Reading a minibinder's interface with a family 2 glycosyltransferase

A phenylalanine sat at the heart of this site, offering its backbone to a binder strand and its ring to nearby side chains. It belonged to a glycosyltransferase family 2 protein from Gammaproteobacteria.

Target sequence: MNNNPLVSVVIPCYNHAQFVQESIQSVIDQDYENIELIIIDDGSKDNSVEVIQEMIPACEERFKRFEFRHRPNKGLCATLNEGIGLAAGDIIGFCSSDDILHKKN

Starting minibinder, 94 residues: RRRLRIEFPPSDRKGGGPRYIFFVPLPDSEEARLAAAILAANLMASIDSGHALERLRQARDQAYEYLDRTDDPEEREVIEAVIDNIRALIDRLQ

The predicted pose of the binder on its target:
């Protein structure tokens, strides 16, 4: 049994410019060290890609492996499936940066 | 074994959006990988809805139904991990 397993974290992103940096930071702040981070922007029309790019230096410093992709929209399930295909860890995590709850009663 | 923590939104409605991280074993089989993607999408969508508790209970029930119909050991392991995460969320929101 590996006592230091690699954990792959996938962050799907679509029109989350206001929140995605907080999601990325939450993974950076995890107590566990041996993490790879995979961010896939699903064709955002806001500034999501730009604000993710601002975080790249911190991600490259923090994570064993860091990958950021952006491409035309395919939907959440396709995006998570793509992240699973890229993941090399023993465990996969899915991180949400959801802002929908702010807009509902 | 060291575990990553799950982060939930505060009980109030402050800005800065909820954060949720959940973990399952990384499946080797294509069927289990697809199951992981589908179940993860459903769980994340349930958290984001304005009816989070109701939708999480529905997602739990659907995942149990799926578990009853699935024989693939890796797929079952993924479904069980998702169910555990749903139940923990329900407990925290009740």
């Amino acid at each position: 049994m590996n006592n230091n397993p690699l954990v792959s974290v996938v962050i799907p992103c679509y029109n989350h410019a206001q929140f995605v940096q907080e999601s990325i930071q939450s993974v950076i702040d995890q107590d566990y060290e041996n993490i790879e981070l995979i961010i896939i922007d699903d064709g955002s029309k806001d500034n999501s890609v730009e604000v993710i790019q601002e975080m790249i230096p911190a991600c490259e410093e923090r994570f064993k492996r860091f990958e950021f992709r952006h491409r035309p929209n395919k939907g959440l399930c396709a995006t998570l499936n793509e992240g699973i295909g890229l993941a090399a860890g023993d465990i996969i995590g899915f991180c949400s940066s959801d802002d929908i709850l702010h807009k509902k009663n | 074994r060291r575990r990553l923590r799950i982060e939930f939104p505060p009980s109030d409605r402050k800005g800065g959006g909820p954060r949720y991280i959940f973990f399952v074993p990384l499946p080797d089989s294509e069927e289990a990988r697809l199951a992981a993607a589908i179940l993860a999408a459903n769980l994340m969508a349930s958290i984001d809805s304005g009816h989070a508790l109701e939708r999480l209970r529905q997602a739990r029930d659907q995942a149990y139904e799926y578990l009853d119909r699935t024989d693939d050991p890796e797929e079952r392991e993924v479904i069980e991990a998702v169910i555990d995460n749903i139940r923990a969320l329900i407990d925290r929101l009740q």

That phenylalanine was the target's Phe94. The binder's first strand paired with it and with target Ile92, while the binder's first helix lay against the target helix carrying Leu76 to Ile84. All structures here were predicted, and every binding verdict was computed from them rather than measured. Each variant was made from the best design so far, called the reference.

1. The Y20W and P25Q variant was predicted to bind far more weakly than the starting reference. Binder Tyr20 had made a backbone hydrogen bond with target Ser96, while Pro25, on the binder strand, only grazed target Asp90 to Ile92. The variant could not be placed reliably, leaving either swap a possible cause.

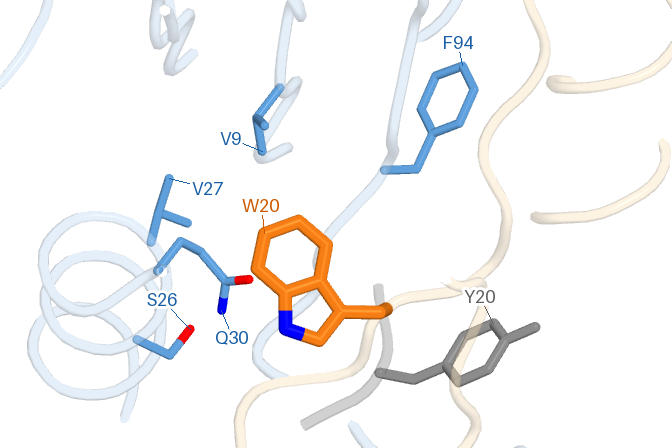
Y20W near target Val9, Ser26, Gln30 and Phe94, with the old side chain gray, the new one orange and target residues blue. Each close-up shows one of several predicted models, with close polar atoms joined by dashes; the discussion ignores those that don't recur across predictions.

2. With R5Q and I21M, predicted binding was judged better, and this became the reference. On the binder strand, Met21 kept isoleucine's contact with target Cys95 and also reached Gln30, perhaps through its longer, flexible side chain. Binder loop position 5 gave up a faint touch on target Gln30. Neither swap was tested alone.

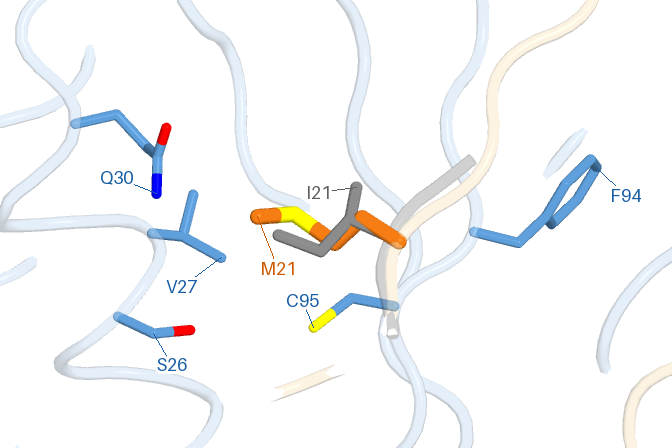
I21M beside target Ser26, Gln30 and Cys95.

3. R13D with R33N: modelled binding deteriorated sharply. Binder loop residue Arg13 had formed a salt bridge with target Asp29, and Arg33, on the binder's first helix, had rested against target Ile84. No dependable complex emerged. Aspartate would face a like charge and asparagine has less reach, so both were plausible culprits.

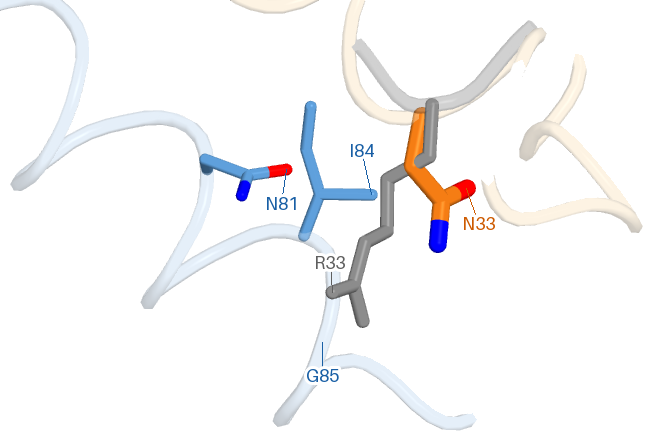
R33N beside target Asn81, Ile84 and Gly85.

4. Introduced into the reference, G17R and A41I produced a large loss in predicted binding. Binder Gly17 had brushed target Asp99, and binder Ala41 had nestled against target Leu76 and Cys77. The variant's placement was uncertain. Isoleucine may have crowded the two helices, or the loop may have needed glycine's flexibility.

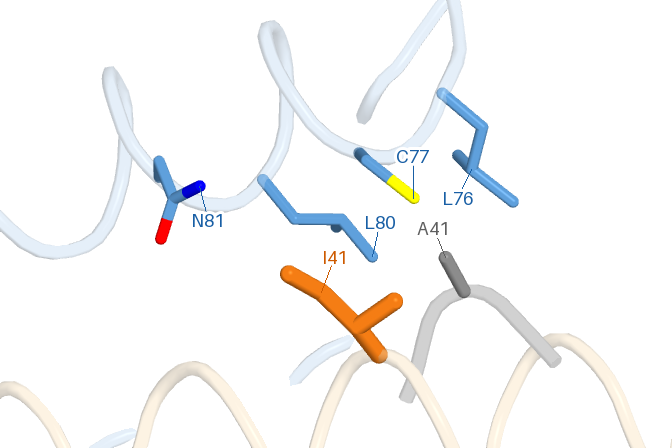
A41I facing target Leu76, Cys77, Leu80 and Asn81.

5. Against the reference, the M44L and I47F variant was expected to bind far more weakly. On the binder's first helix, Met44 had touched target Pro12, Leu80 and Ser96, and Ile47 had met target Ile100. Branched leucine might not fit where methionine threaded, and phenylalanine adds bulk, but no trustworthy structure was available to check either idea.

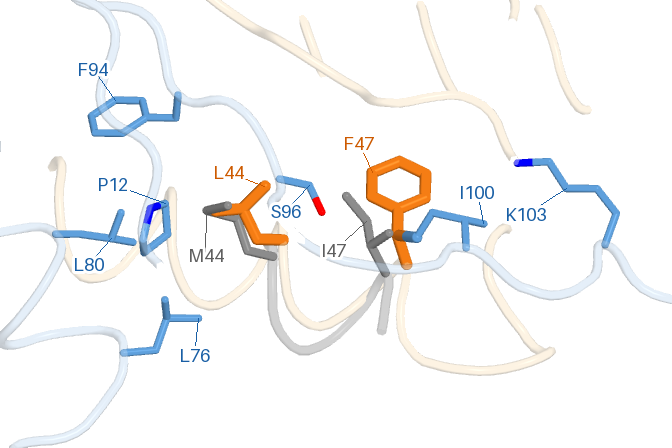
M44L and I47F among target Pro12, Leu80, Ser96 and Ile100.

6. The computed binding of P27F with L89F was judged far worse. Binder loop residue Pro27 had leaned on target Ile84, and Leu89, in the binder's third helix, on target Ile100 and Leu101. The variant found no convincing fit. Although these partners were hydrophobic, there may have been too little room for aromatic rings.

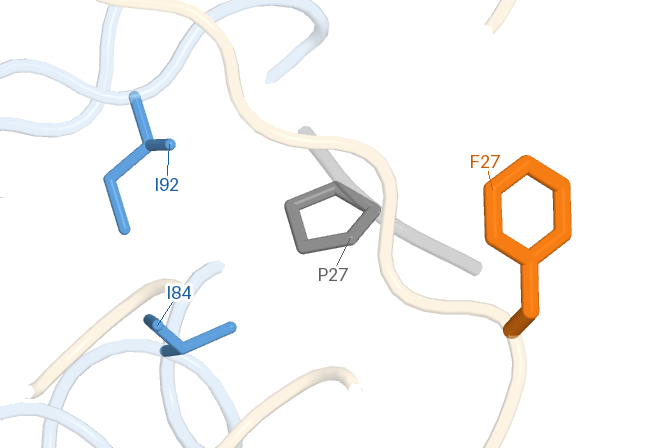
P27F near target Ile84 and Ile92, with the variant laid onto the earlier design's pose.

7. F22L, R92F and L93W: predicted binding fell steeply. Binder Phe22 had engaged target Phe94 through both backbone and side chain. In the binder's third helix, Leu93 had rested on target Leu101, which Arg92 only skimmed. With the new arrangement unresolved, the lost strand ring could not be separated from the added helix bulk.

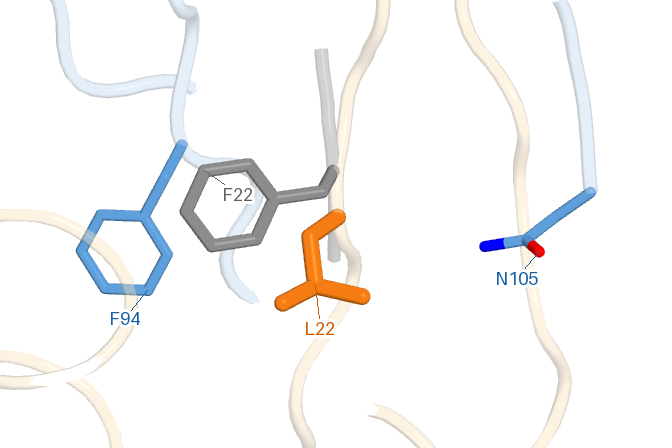
F22L beside target Phe94 and Asn105.

8. Swapping in F22Y and I47S produced a large computed loss, with no reliable bound structure. Tyrosine added a hydroxyl to the binder ring that had met target Phe94, while serine removed most of the hydrocarbon that had covered target Ile100. Either might have made a greasy contact too polar.

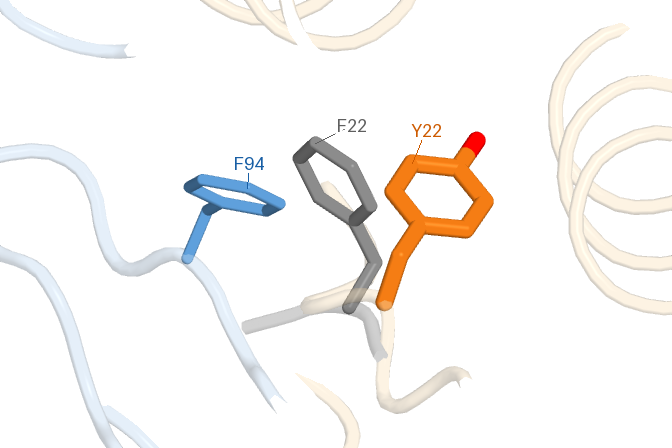
F22Y beside target Phe94.

9. The R19K, V24I and I47L variant was predicted to bind far tighter, and all three swaps were carried forward. Binder Lys19 lost arginine's hydrogen bonds to target Phe19 and Ser23 but formed salt bridges with Asp99 as well as Glu22. Binder Ile24 kept its backbone bond and, one carbon larger, now packed against target Ile92 and Phe94. Binder Leu47 still met target Ile100. Charge pairing and fuller packing may both have helped.

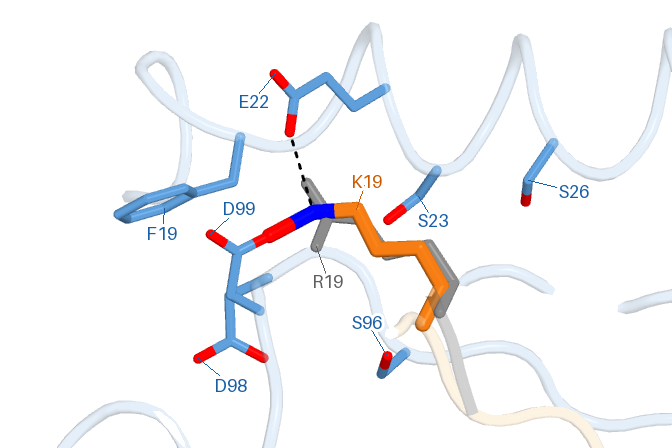
R19K among target Phe19, Glu22, Ser23, Asp98 and Asp99.

10. With I6E and L26A, modelled binding was judged better, giving a new reference. Binder position 6 had no lasting target contact either way. In the loop after the binder strand, Ala26 kept the backbone bond to target Asp90 and the contact with Ile92, and rested on Asp90 instead of Ala87. Binder Tyr20 lost its bond to target Ser96, so the contacts did not clearly explain the gain.

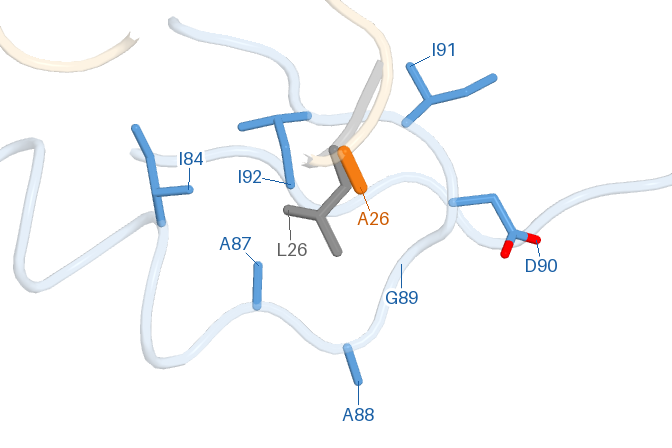
L26A near target Ala87, Asp90 and Ile92.

11. F22L, A37I and R92Q: computed binding deteriorated greatly. Binder Leu22 still engaged target Phe94, and binder position 92 lost only a glancing contact. Binder Ile37 kept target Asn81 but exchanged Leu80 for Cys77 and Ile84, while binder Ile24 stopped packing against target Ile92. Extra bulk may have shifted the helix, though F22L had also appeared in an earlier loss.

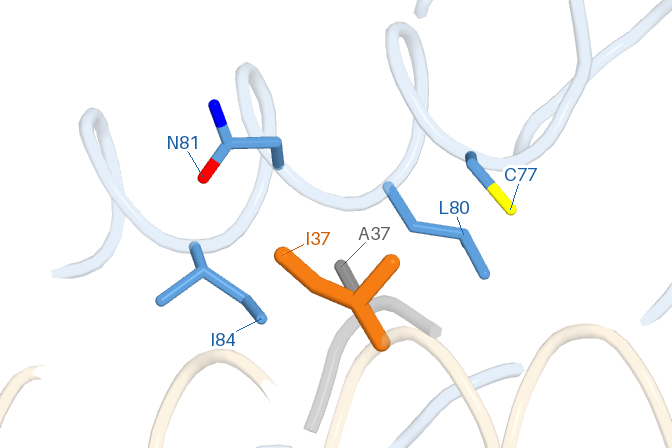
A37I facing target Cys77, Leu80, Asn81 and Ile84.

12. Introduced together, R33Y and L89H produced a large drop in expected binding. Binder Tyr33 covered target Asn81, Ile84 and Gly85 much as arginine had, and binder position 89 now had no steady partner before or after. The damage may have been indirect: binder Lys19 lost its salt bridge to target Asp99, and binder Ile24 its packing against target Ile92.

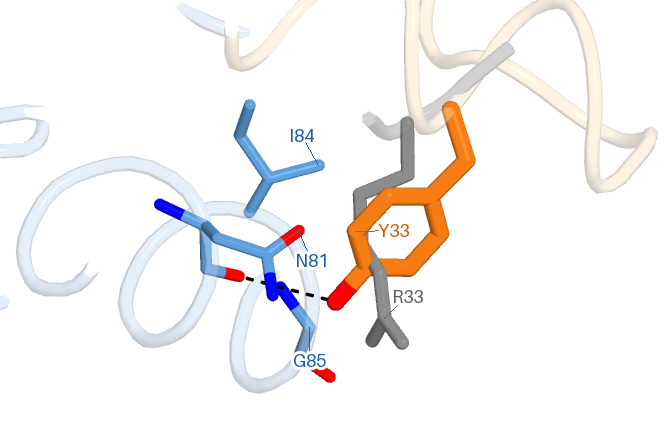
R33Y beside target Asn81, Ile84 and Gly85.

13. The A41L and G50N variant was modelled as binding far more weakly than the reference. Binder Leu41 still met target Leu76 and Cys77, and binder loop position 50 stayed out of contact. However, binder Ile38 and Ile24 lost their packing against target Cys77 and Ile92, respectively. As in variant 4, a larger residue at 41 may have acted as a wedge.

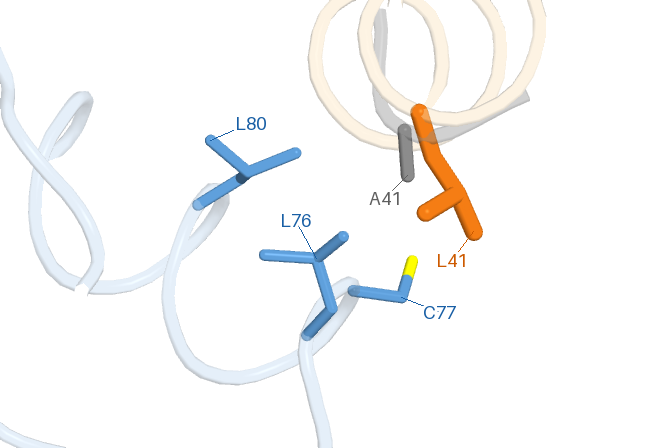
A41L facing target Leu76, Cys77 and Leu80.

14. For I24Q with L47W, predicted binding was judged far worse. Binder Ile24 had lain against target Ile92 and Phe94, and binder Leu47 against target Ile100 and Leu101. No credible complex resulted. Glutamine would put an amide among nonpolar neighbours, and tryptophan may have been too large.

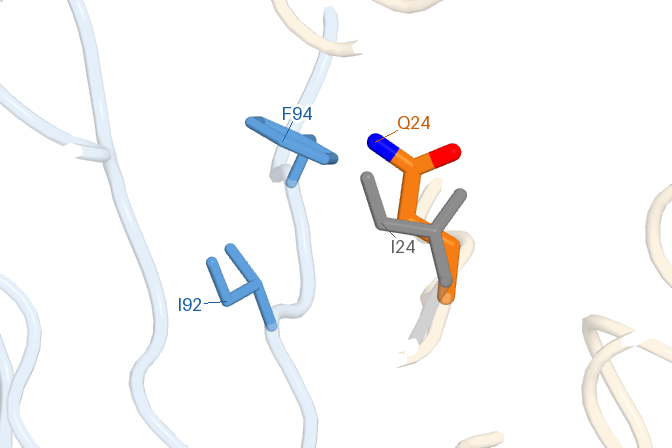
I24Q beside target Ile92 and Phe94.

15. F23Y, P27K and A40L: modelled binding dropped heavily, and the binder's position became uncertain. Its Phe23 had covered target Val7, Ile91 and Gly93, its Pro27 had touched target Ile84, and its Ala40 had sat against target Phe94. A buried hydroxyl, a loosened loop or crowding at the target ring could each have contributed.

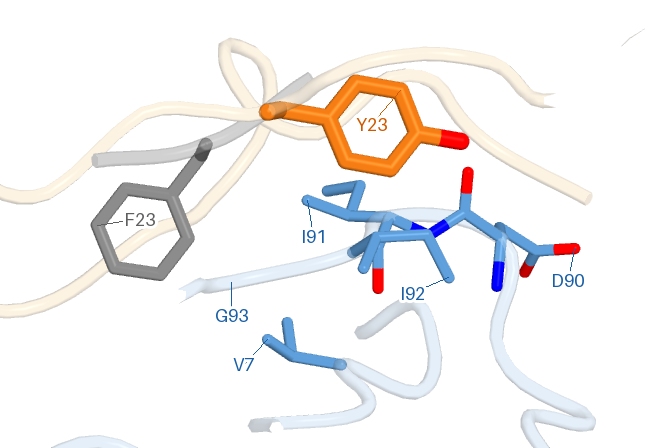
F23Y near target Val7, Ile91 and Gly93, with the variant laid onto the earlier design's pose.

16. Adding P10R and P18S produced essentially no net change in predicted binding, so the reference stayed. Neither binder loop proline had held a steady target contact. Binder Arg10 now grazed target Gln30, and binder Ser18 brushed the region around target Asp99 and Ile100. Binder Tyr20 regained its bond to target Ser96, but these additions apparently counted for little overall.

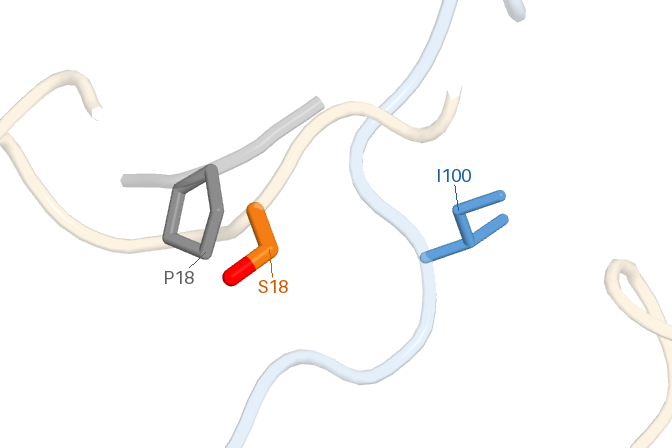
P18S near target Ile100.

17. The I24K and D48S variant was expected to bind far more weakly, and it could not be positioned with confidence. Serine removed a binder charge that had sat unfavourably near target Asp98, but lysine put a charge where isoleucine had met target Ile92 and Phe94. The cost of burying it probably outweighed any relief.

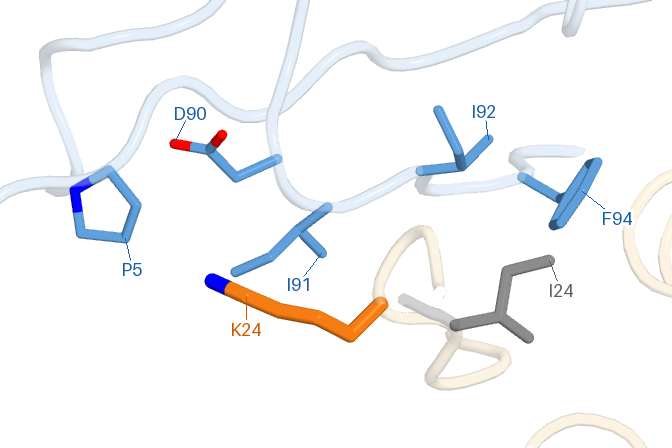
I24K near target Ile92 and Phe94, with the variant laid onto the earlier design's pose.

18. With M21S and R92L, computed binding was judged worse. Binder Met21 had been touching target Val9 and Cys95, and serine reached only Cys95. Binder position 92 lost its faint touch on target Leu101. Binder Phe8 also left target Val7 and Tyr32, and binder Lys19 lost its bridge to target Asp99, suggesting that the shorter side chain loosened its surroundings.

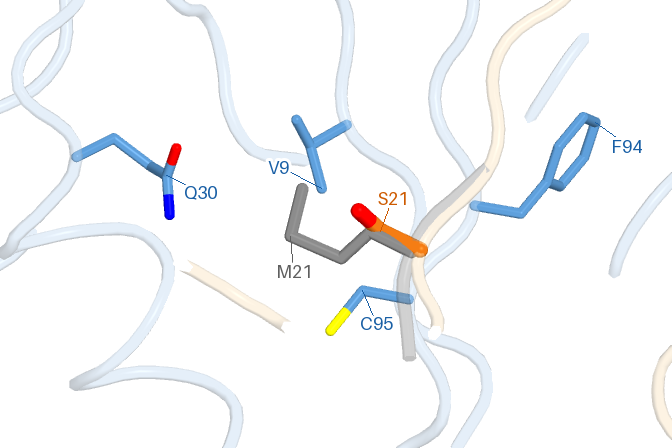
M21S among target Val9, Gln30, Phe94 and Cys95.

The best design overall was variant 10, which carried R5Q, I6E, R19K, I21M, V24I, L26A and I47L. It was predicted to bind far better than the start, with a confidently modelled interface.

Final sequence: RRRLQEEFPPSDRKGGGPKYMFFIPAPDSEEARLAAAILAANLMASLDSGHALERLRQARDQAYEYLDRTDDPEEREVIEAVIDNIRALIDRLQ

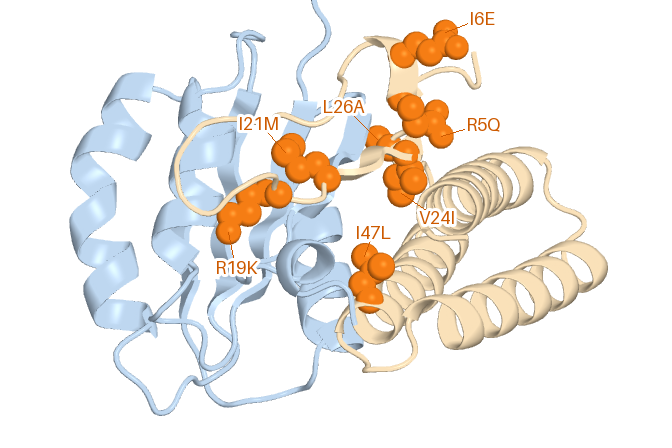
The whole final complex, with the target pale blue, the binder pale orange and side chains that differ from the start as orange spheres.

What the predictions favoured was a binder that extended the target's sheet, with backbone bonds from binder positions 22, 24 and 26 to target Phe94, Ile92 and Asp90. The preferred side chains there were nonpolar: a long methionine at 21, phenylalanines at 22 and 23, isoleucine at 24 and a small alanine at 26. Just before the strand, binder Lys19 suited the acidic target pair Glu22 and Asp99, while binder Arg13 lay against target Asp29.

On the binder's first helix, the predictions favoured alanines at the close-fitting positions 37, 40 and 41, a long arginine at 33, flexible methionine at 44 and a medium aliphatic residue at 47. Because swaps always came in groups, these preferences remained inferences. The things to avoid appeared to be polar or charged side chains along binder positions 21 to 24, aromatic bulk at 47, and anything large where the two proteins' helices met.